# Designing a nanobody against an XRE family regulator

An aspartate sits where the target's extended N-terminal stretch meets a helix, placing a negative charge just ahead of a patch of greasy side chains. The target is an XRE family transcriptional regulator from Termititenax aidoneus, possibly a single domain of it, and the binder is a 121-residue nanobody. Every structure here is a model, and every effect on binding is computed from those models rather than measured.

Target sequence: MARAEEHYSPDWQVIKAVGQKIKAARLKKKLSIYKLSIYSGLNYVSISRIENGHKNLTVSTLYDLAKGLKVRAAELLV

Starting nanobody: QVQLVESGGGLVQPGGSLRLSCAASGIDGIVLAMGWYRQAPGKQRELVARSILGDTTEYADSVKGRFTISRDNDKSTVYLQMNSLKPEDTAVYYCNILILSFRVPGQVSSWGQGTQVTVSS

The two are predicted to dock like this:
Amino acid sequence: MARAEEHYSPDWQVIKAVGQKIKAARLKKKLSIYKLSIYSGLNYVSISRIENGHKNLTVSTLYDLAKGLKVRAAELLV
Amino acid sequence: QVQLVESGGGLVQPGGSLRLSCAASGIDGIVLAMGWYRQAPGKQRELVARSILGDTTEYADSVKGRFTISRDNDKSTVYLQMNSLKPEDTAVYYCNILILSFRVPGQVSSWGQGTQVTVSS
């Protein structure tokens, strides 16, 4: 019985690290936040907050960002 | 749901070494971090070492230079090599995984049952 105990509190250091990865990917593609918002369907403010570590990412949002960046979701955070 | 299997704990003399292993299975999300925390009797659980997004490593100040975290490339297994062990390292060591969950919005942190490390003469 090696079932893991689950906790749901946000880890803001990891949220910040995730945001930095997303920002780096956007900049590698030479996209503005505005263009990424159009391509991903996410609003500009949400992308800005995610990149700066002020908003937690969901899986759905990760896939939207990956679509807008034309990368696989698995590649975005590696 | 994630299952974590820790191993490698035990009794060791001061100055000795141990290697902890933690194998994760049933991961239902995207792994954001894996690492080790410890809790001594009467103390709060504290971070020991953590690998974040495959390119960032965090260590508690008390273990820097003595402990090394590593991961298996294609497997969800994390290791903690503990060298130059001190009595102060005595604690239950817990494996932790942080995922971006497919099941619920946001991050989910999961903990193993722990493995005892005792450093004593």

Numbering runs sequentially along each chain, without an antibody scheme. In the starting model, the nanobody's CDR1 and CDR2 loops face the target helix carrying Val14 and Lys21. CDR3 reaches the target's Leu57 to Leu62 region and runs alongside its N-terminal strand.

Each candidate is built on the running best and compared with it. Mutations carry forward only when the candidate improves on it.

## L32P and R103Q

What happens with proline in CDR1 and glutamine in CDR3? The pair is predicted to be severely damaging. Binder Leu32 originally rests against target Val14, while binder Arg103 forms a salt bridge with target Glu6. Proline constrains the backbone and glutamine removes the charge, so either could be responsible. The candidate yields no reliable bound arrangement to inspect.

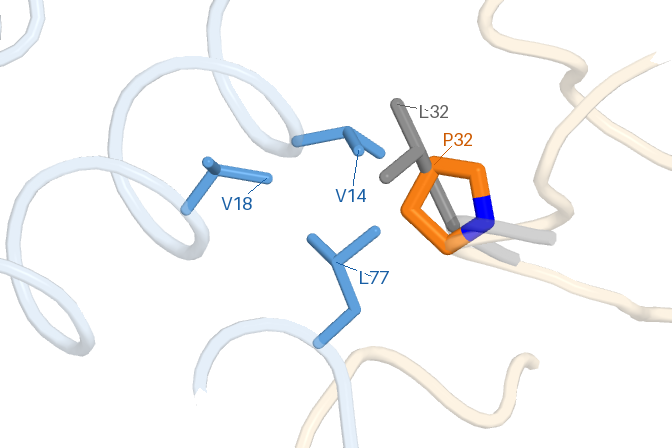
L32P beside target Val14, Val18 and Leu77, with the old side chain gray, the new one orange and target residues blue. These views use one predicted model apiece and draw its polar contacts as dashes; only those that persist from model to model count as bonds in the text.

## I30F and L100Y

Is there room for aromatics at 30 and 100? Together they are predicted to be damaging. In CDR1, Phe30 reaches a broad target patch including Val59, Leu62, Tyr63 and Leu77, which Ile30 only skims. In CDR3, Tyr100 abandons leucine's contacts with target Thr58, Val59 and Leu62, keeping Leu57, touching Val18 and hydrogen bonding to Asn56. The added contacts apparently do not repay this rearrangement.

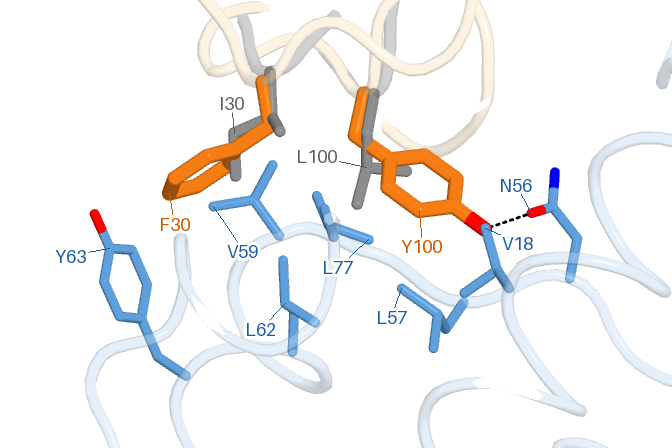
I30F and L100Y among target Val18, Asn56, Leu57, Val59, Leu62, Tyr63 and Leu77.

## R103Y and Q107A

How does CDR3 fare with tyrosine at 103 and alanine at 107? Heavy damage is predicted. Tyr103 finds no lasting partner to replace the salt bridge with target Glu6. Ala107 touches target Tyr8 but gives up glutamine's hydrogen bond to the Asp11 backbone and its contact with Ile15. Binder Val104 and Val108 also lose their contacts, suggesting a wider disturbance of the loop.

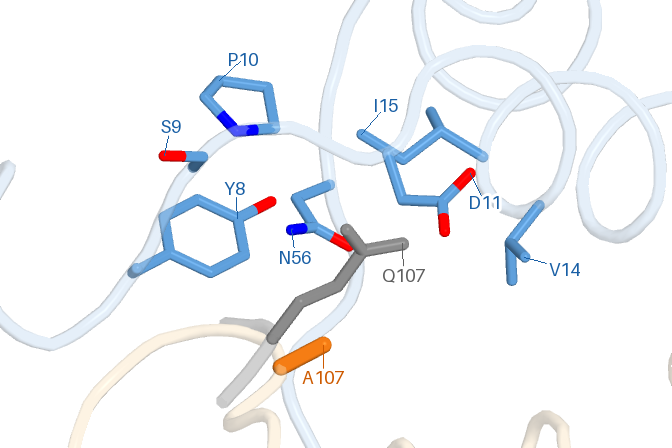
Q107A near target Tyr8, Asp11, Val14 and Ile15.

## L100Y

What does tyrosine at 100 do alone? It is predicted to be severely damaging. The binder's leucine nestles among target Leu57, Thr58, Val59 and Leu62, and with tyrosine no dependable complex emerges. A rigid ring with a polar tip probably suits this mostly hydrophobic spot poorly. The milder loss alongside I30F suggests that Phe30 partly compensates.

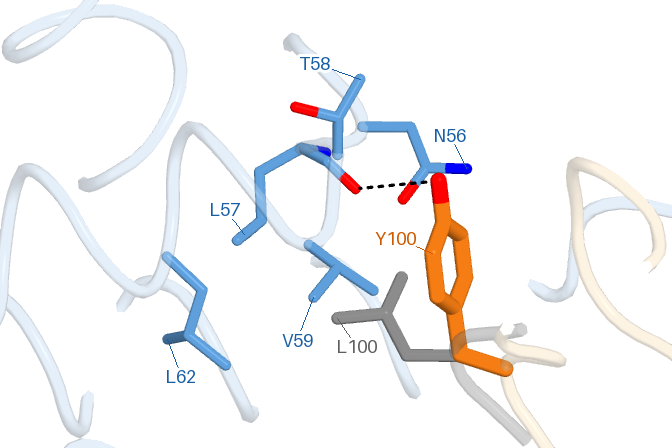
L100Y beside target Asn56, Leu57, Thr58, Val59 and Leu62.

## A33L and F102Y

Can positions 33 and 102 take larger side chains? This combination is predicted to be highly damaging. Ala33 in CDR1 grazes target Val14, and Phe102 in CDR3 leans on target Val59. Leucine may crowd the former, or tyrosine's hydroxyl may be unwelcome near the latter. Without a trustworthy bound model, the cause stays open.

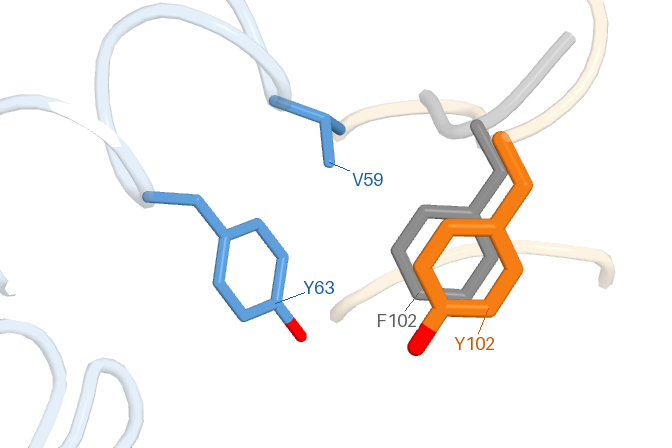
F102Y near target Val59 and Tyr63.

## L98I

Does moving a side-chain branch matter in CDR3? Yes, L98I is predicted to be advantageous, and it becomes the running best. Binder Leu98 touches target Asp11 and Val14. Isoleucine keeps only Asp11, while binder Leu32 gains target Val18. Branching closer to the backbone may let neighboring residues settle better, although the contacts alone do not explain the gain.

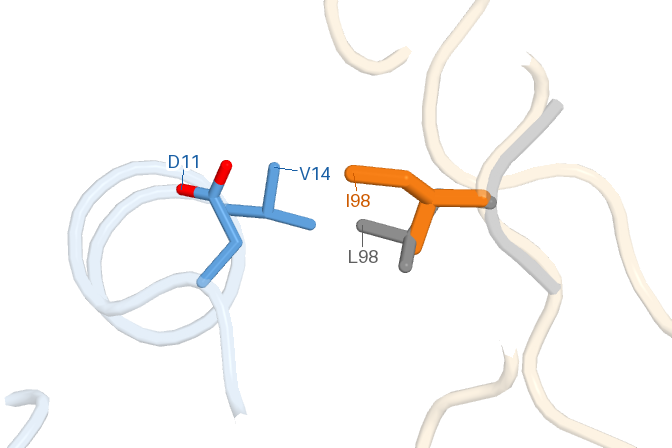
L98I beside target Asp11 and Val14.

## D55A and P105I

What about alanine at 55 in CDR2 and isoleucine at 105 in CDR3? The prediction is that they are damaging. Binder Asp55 forms a salt bridge with target Lys21, which alanine hardly reaches. Ile105 makes fuller contact with target Thr58 than proline does. A charge pair goes and the loop's backbone preferences change, and this candidate cannot separate those effects.

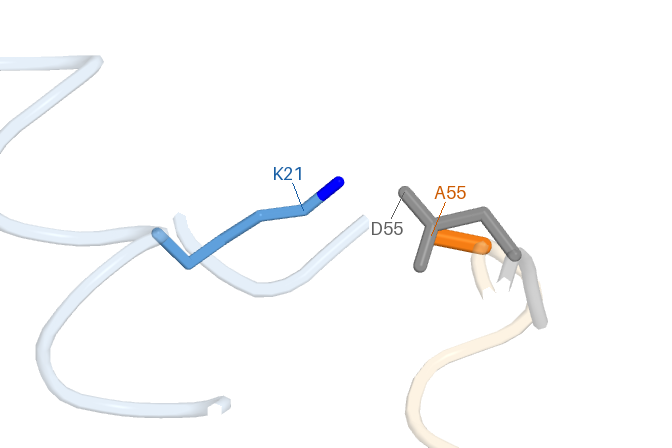
D55A next to target Lys21.

## R50G and I98D

How do glycine at 50 and aspartate at 98 fare? They are predicted to be severely damaging. Arg50 in CDR2 pairs with target Asp11, and binder Ile98 lies against that same residue. The mutations remove a positive partner and introduce a negative neighbor. Repulsion is a plausible cause, though no convincing complex is modelled.

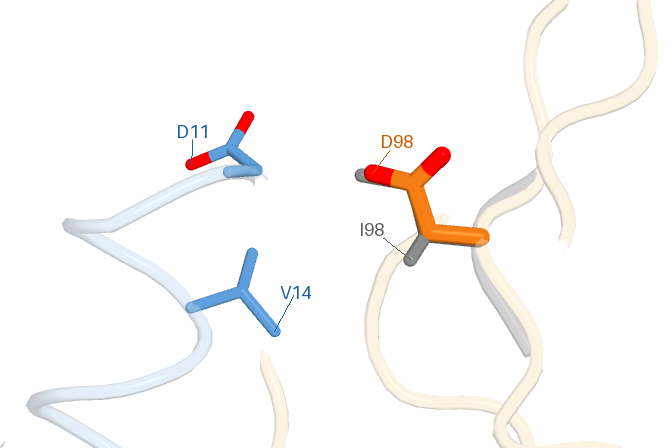
I98D near target Asp11 and Val14, with the variant laid onto the earlier design's pose.

## V108H and S109H

Do histidines suit the end of CDR3? This pair is predicted to be strongly damaging. Binder Val108 contacts target Glu6 and Tyr8, and binder Ser109 makes a backbone hydrogen bond with target His7, as neighboring strands do. The histidines keep none of this, and binder Trp111 loses its contact with His7. The strand pairing appears to loosen.

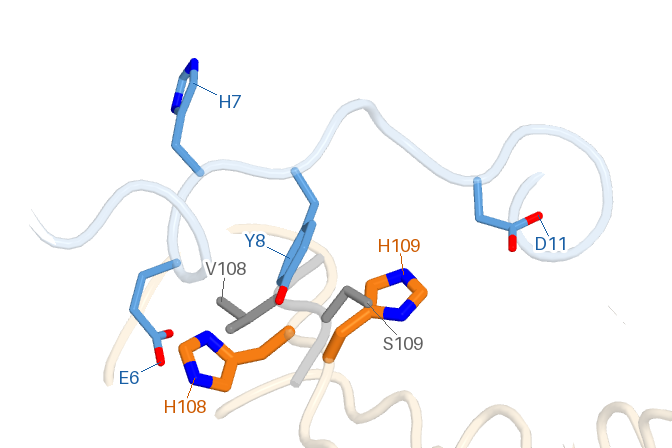
V108H and S109H alongside target Glu6, His7, Tyr8 and Asp11.

## P105G

What if CDR3 trades its proline for glycine? The swap is predicted to be advantageous and joins L98I in the running best. Pro105 only brushes target Thr58, whereas Gly105 forms a backbone hydrogen bond with target Val59. Glycine's flexibility probably lets the loop reach that position. Binder Ile98 also regains target Val14, though binder Gln107 loses Ile15.

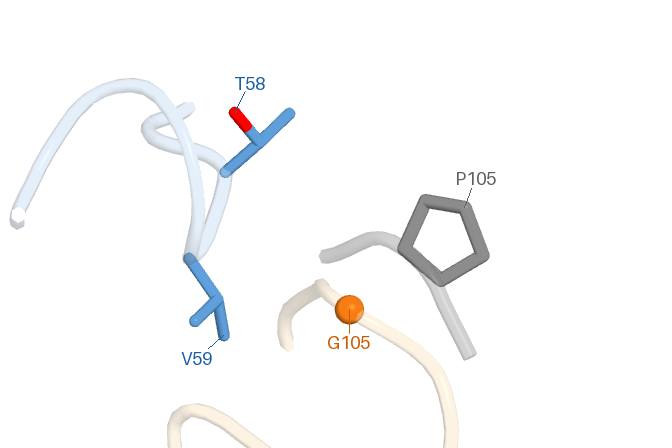
P105G beside target Thr58 and Val59.

## I52F

Can CDR2 place a ring against the helix? I52F is predicted to be severely damaging. Binder Ile52 sits against target Val14, and the phenylalanine candidate has no reliable bound pose. Both side chains are hydrophobic, so size or shape is the likelier problem.

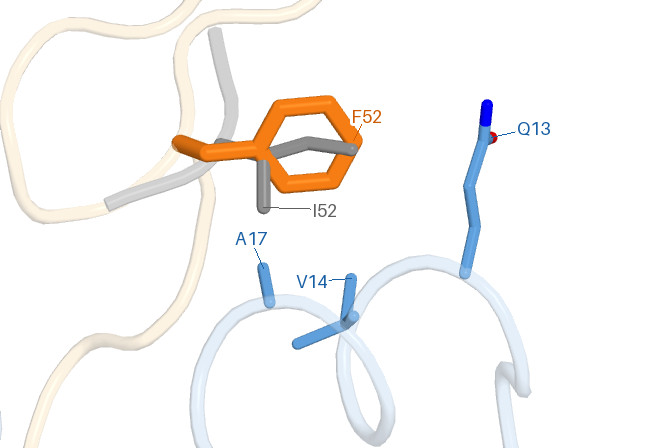
I52F near target Gln13, Val14 and Ala17.

## D55T

How does threonine compare with aspartate at 55? It is predicted to be tolerated, with essentially no change, so Asp55 stays. The salt bridge to target Lys21 fades to a glancing contact, while binder Leu53 picks up target Leu77. The bridge therefore looks dispensable, and its loss alone may not explain the D55A and P105I result.

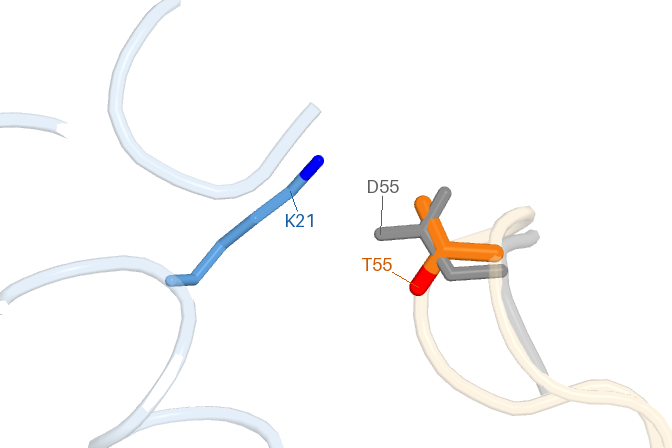
D55T next to target Lys21.

## S109Y

What does tyrosine bring to position 109? The mutation is predicted to be damaging. Tyr109 preserves serine's backbone bond and contact with target His7, and also touches target Ser9 and hydrogen bonds to its backbone. These additions do not explain the decline, and show that extra contacts need not mean a better design.

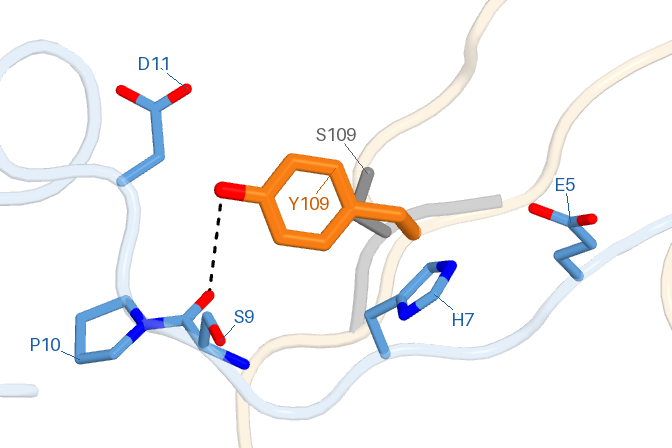
S109Y beside target His7, Ser9, Pro10 and Asp11.

## L53Y

Does tyrosine suit position 53 in CDR2? It is predicted to be highly damaging. Binder Leu53 lies across target Ala17, Val18 and Lys21, but tyrosine leaves them for Leu77 and Val78. Binder Leu32 and Ile98 also lose Val18 and Val14, respectively. The ring seems too bulky for leucine's place on the helix.

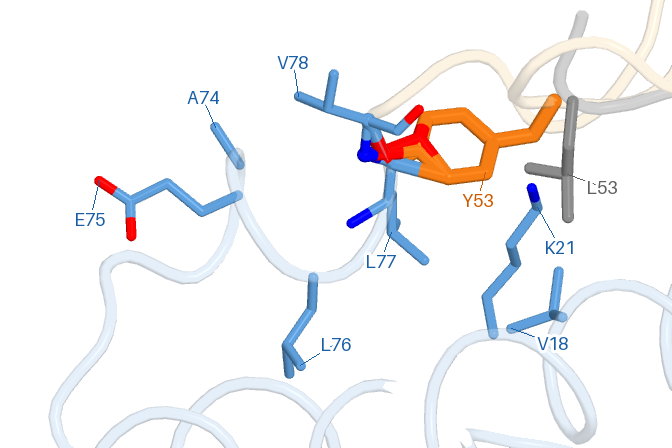
L53Y among target Val18, Lys21, Leu77 and Val78.

## G106A

What does a methyl group change at 106 in CDR3? Alanine is predicted to be tolerated, making no real difference, and is not kept. Like glycine, it only skims target Leu57 and Val59, so it apparently fits without adding useful contact.

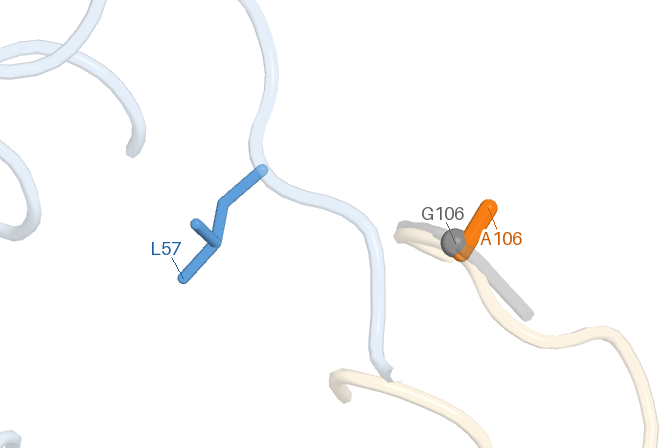
G106A near target Leu57.

## I99T and Q107M

How does CDR3 respond to threonine at 99 and methionine at 107? The pair is predicted to be advantageous, and both enter the running best. Met107 exchanges glutamine's hydrogen bond to the target Asp11 backbone for packing against Asp11, Val14 and Ile15, a plausible fit for a flexible nonpolar chain. Neither residue at 99 has a steady target partner. Binder framework residues Gln1, Gln3 and Leu4 also gain interactions with target Glu6 or Ala2. Neither mutation is tested alone, so the credit is shared.

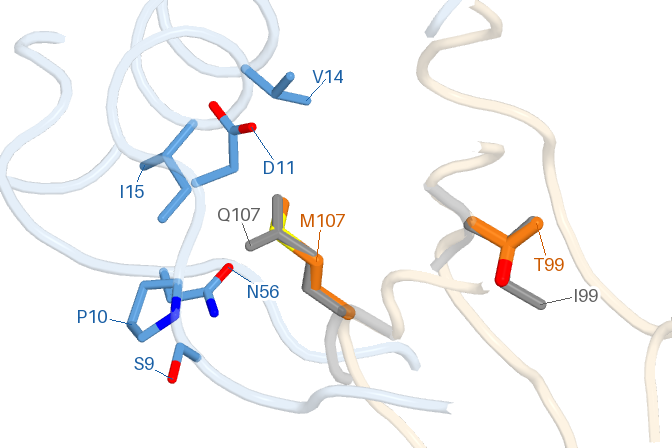
I99T and Q107M with target Asp11, Val14, Ile15 and Asn56.

## E58Y

What follows from tyrosine at 58 in CDR2? The change is predicted to be tolerated but neutral, so Glu58 remains. Glutamate's hydrogen bond to target Gln13 becomes a faint touch. Binder Arg50 gains contact with target Val14 as binder Ile52 and Met107 lose it. That hydrogen bond seems to matter little.

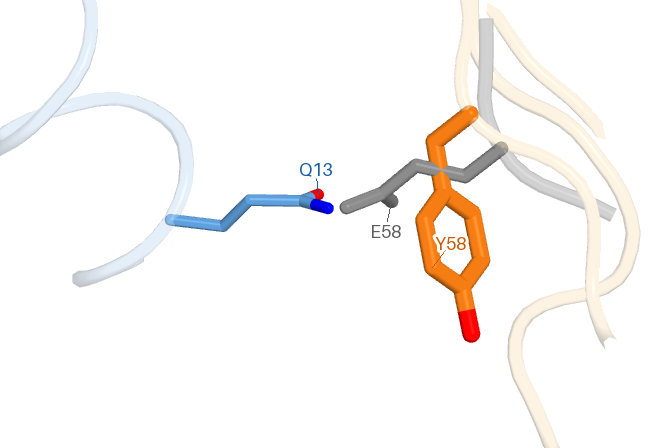
E58Y next to target Gln13.

## R50V and F102W

What about valine at 50 and tryptophan at 102? Severe damage is predicted. Val50 retains neither arginine's salt bridge to target Asp11 nor its hydrogen bond to Gln13, while Trp102 still contacts target Val59, as phenylalanine does. Binder Gln1 and Val2 also lose interactions. Losing arginine is a likely contributor, but tryptophan's bulk cannot be ruled out.

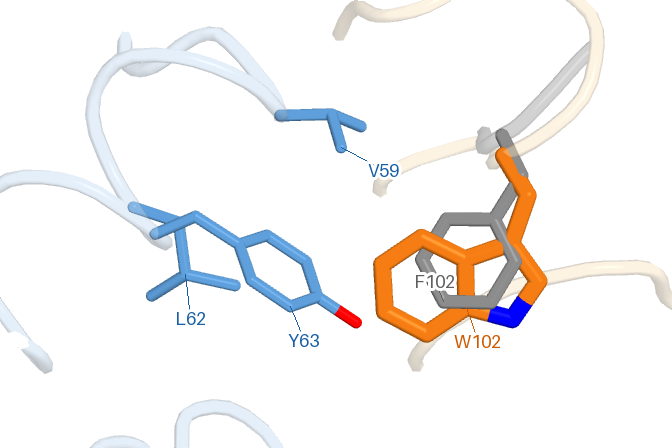
F102W near target Val59, Leu62 and Tyr63.

## V108I and S109F

Do larger hydrophobic residues suit 108 and 109? They are predicted to be strongly damaging. Ile108 keeps target Glu6 but loses Tyr8. Phe109 retains the backbone bond to target His7, while its packing shifts to Ser9 and Asp11. Binder Gln3 and Leu4 let go of target Ala2, suggesting that the bulk disturbs the target's N-terminal stretch.

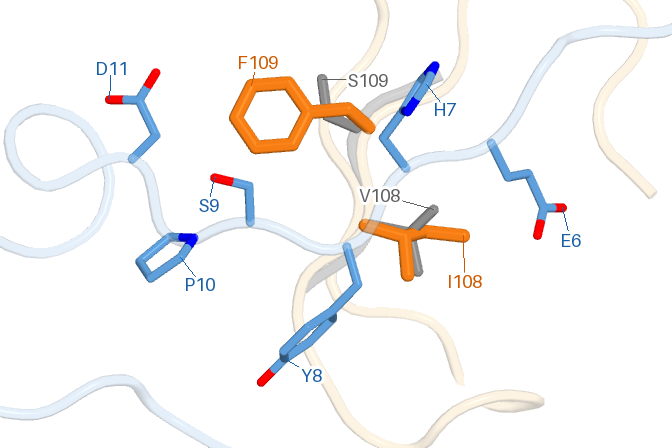
V108I and S109F alongside target Glu6, His7, Tyr8, Ser9 and Asp11.

## What this target wants

The best design carries L98I, I99T, P105G and Q107M, all in CDR3. It is predicted to be far better than the start, with a confidently modelled interface.

Final nanobody: QVQLVESGGGLVQPGGSLRLSCAASGIDGIVLAMGWYRQAPGKQRELVARSILGDTTEYADSVKGRFTISRDNDKSTVYLQMNSLKPEDTAVYYCNIITLSFRVGGMVSSWGQGTQVTVSS

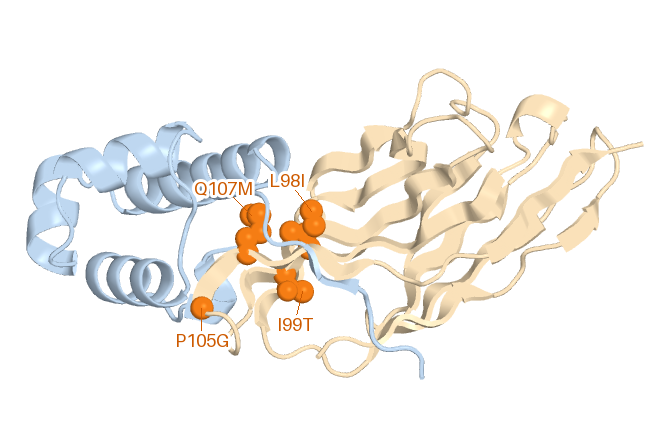
The final complex, with the target pale blue, the binder pale orange and side chains that differ from the start as orange spheres.

The predictions favor aliphatic side chains against the target's Val14 and Val18 helix, supplied by binder Leu32, Ile52, Leu53 and Ile98, with Met107 (introduced alongside Thr99) reaching target Ile15. Around target Val59, they favor binder Leu100 and a flexible Gly105 for backbone bonding, with Phe102 alongside. Along the target's N-terminal strand, they favor compact binder residues, Val108 and Ser109, with backbone pairing from Ser109, Trp111 and the nanobody's first residues.

They also favor keeping binder Arg50 opposite target Asp11 and binder Arg103 opposite target Glu6, although neither is changed in isolation. Binder positions 55, 58 and 106 look more forgiving. The clearest things to avoid are the aromatics tried at binder positions 52, 53, 100 and 109, and probably a negative charge beside target Asp11.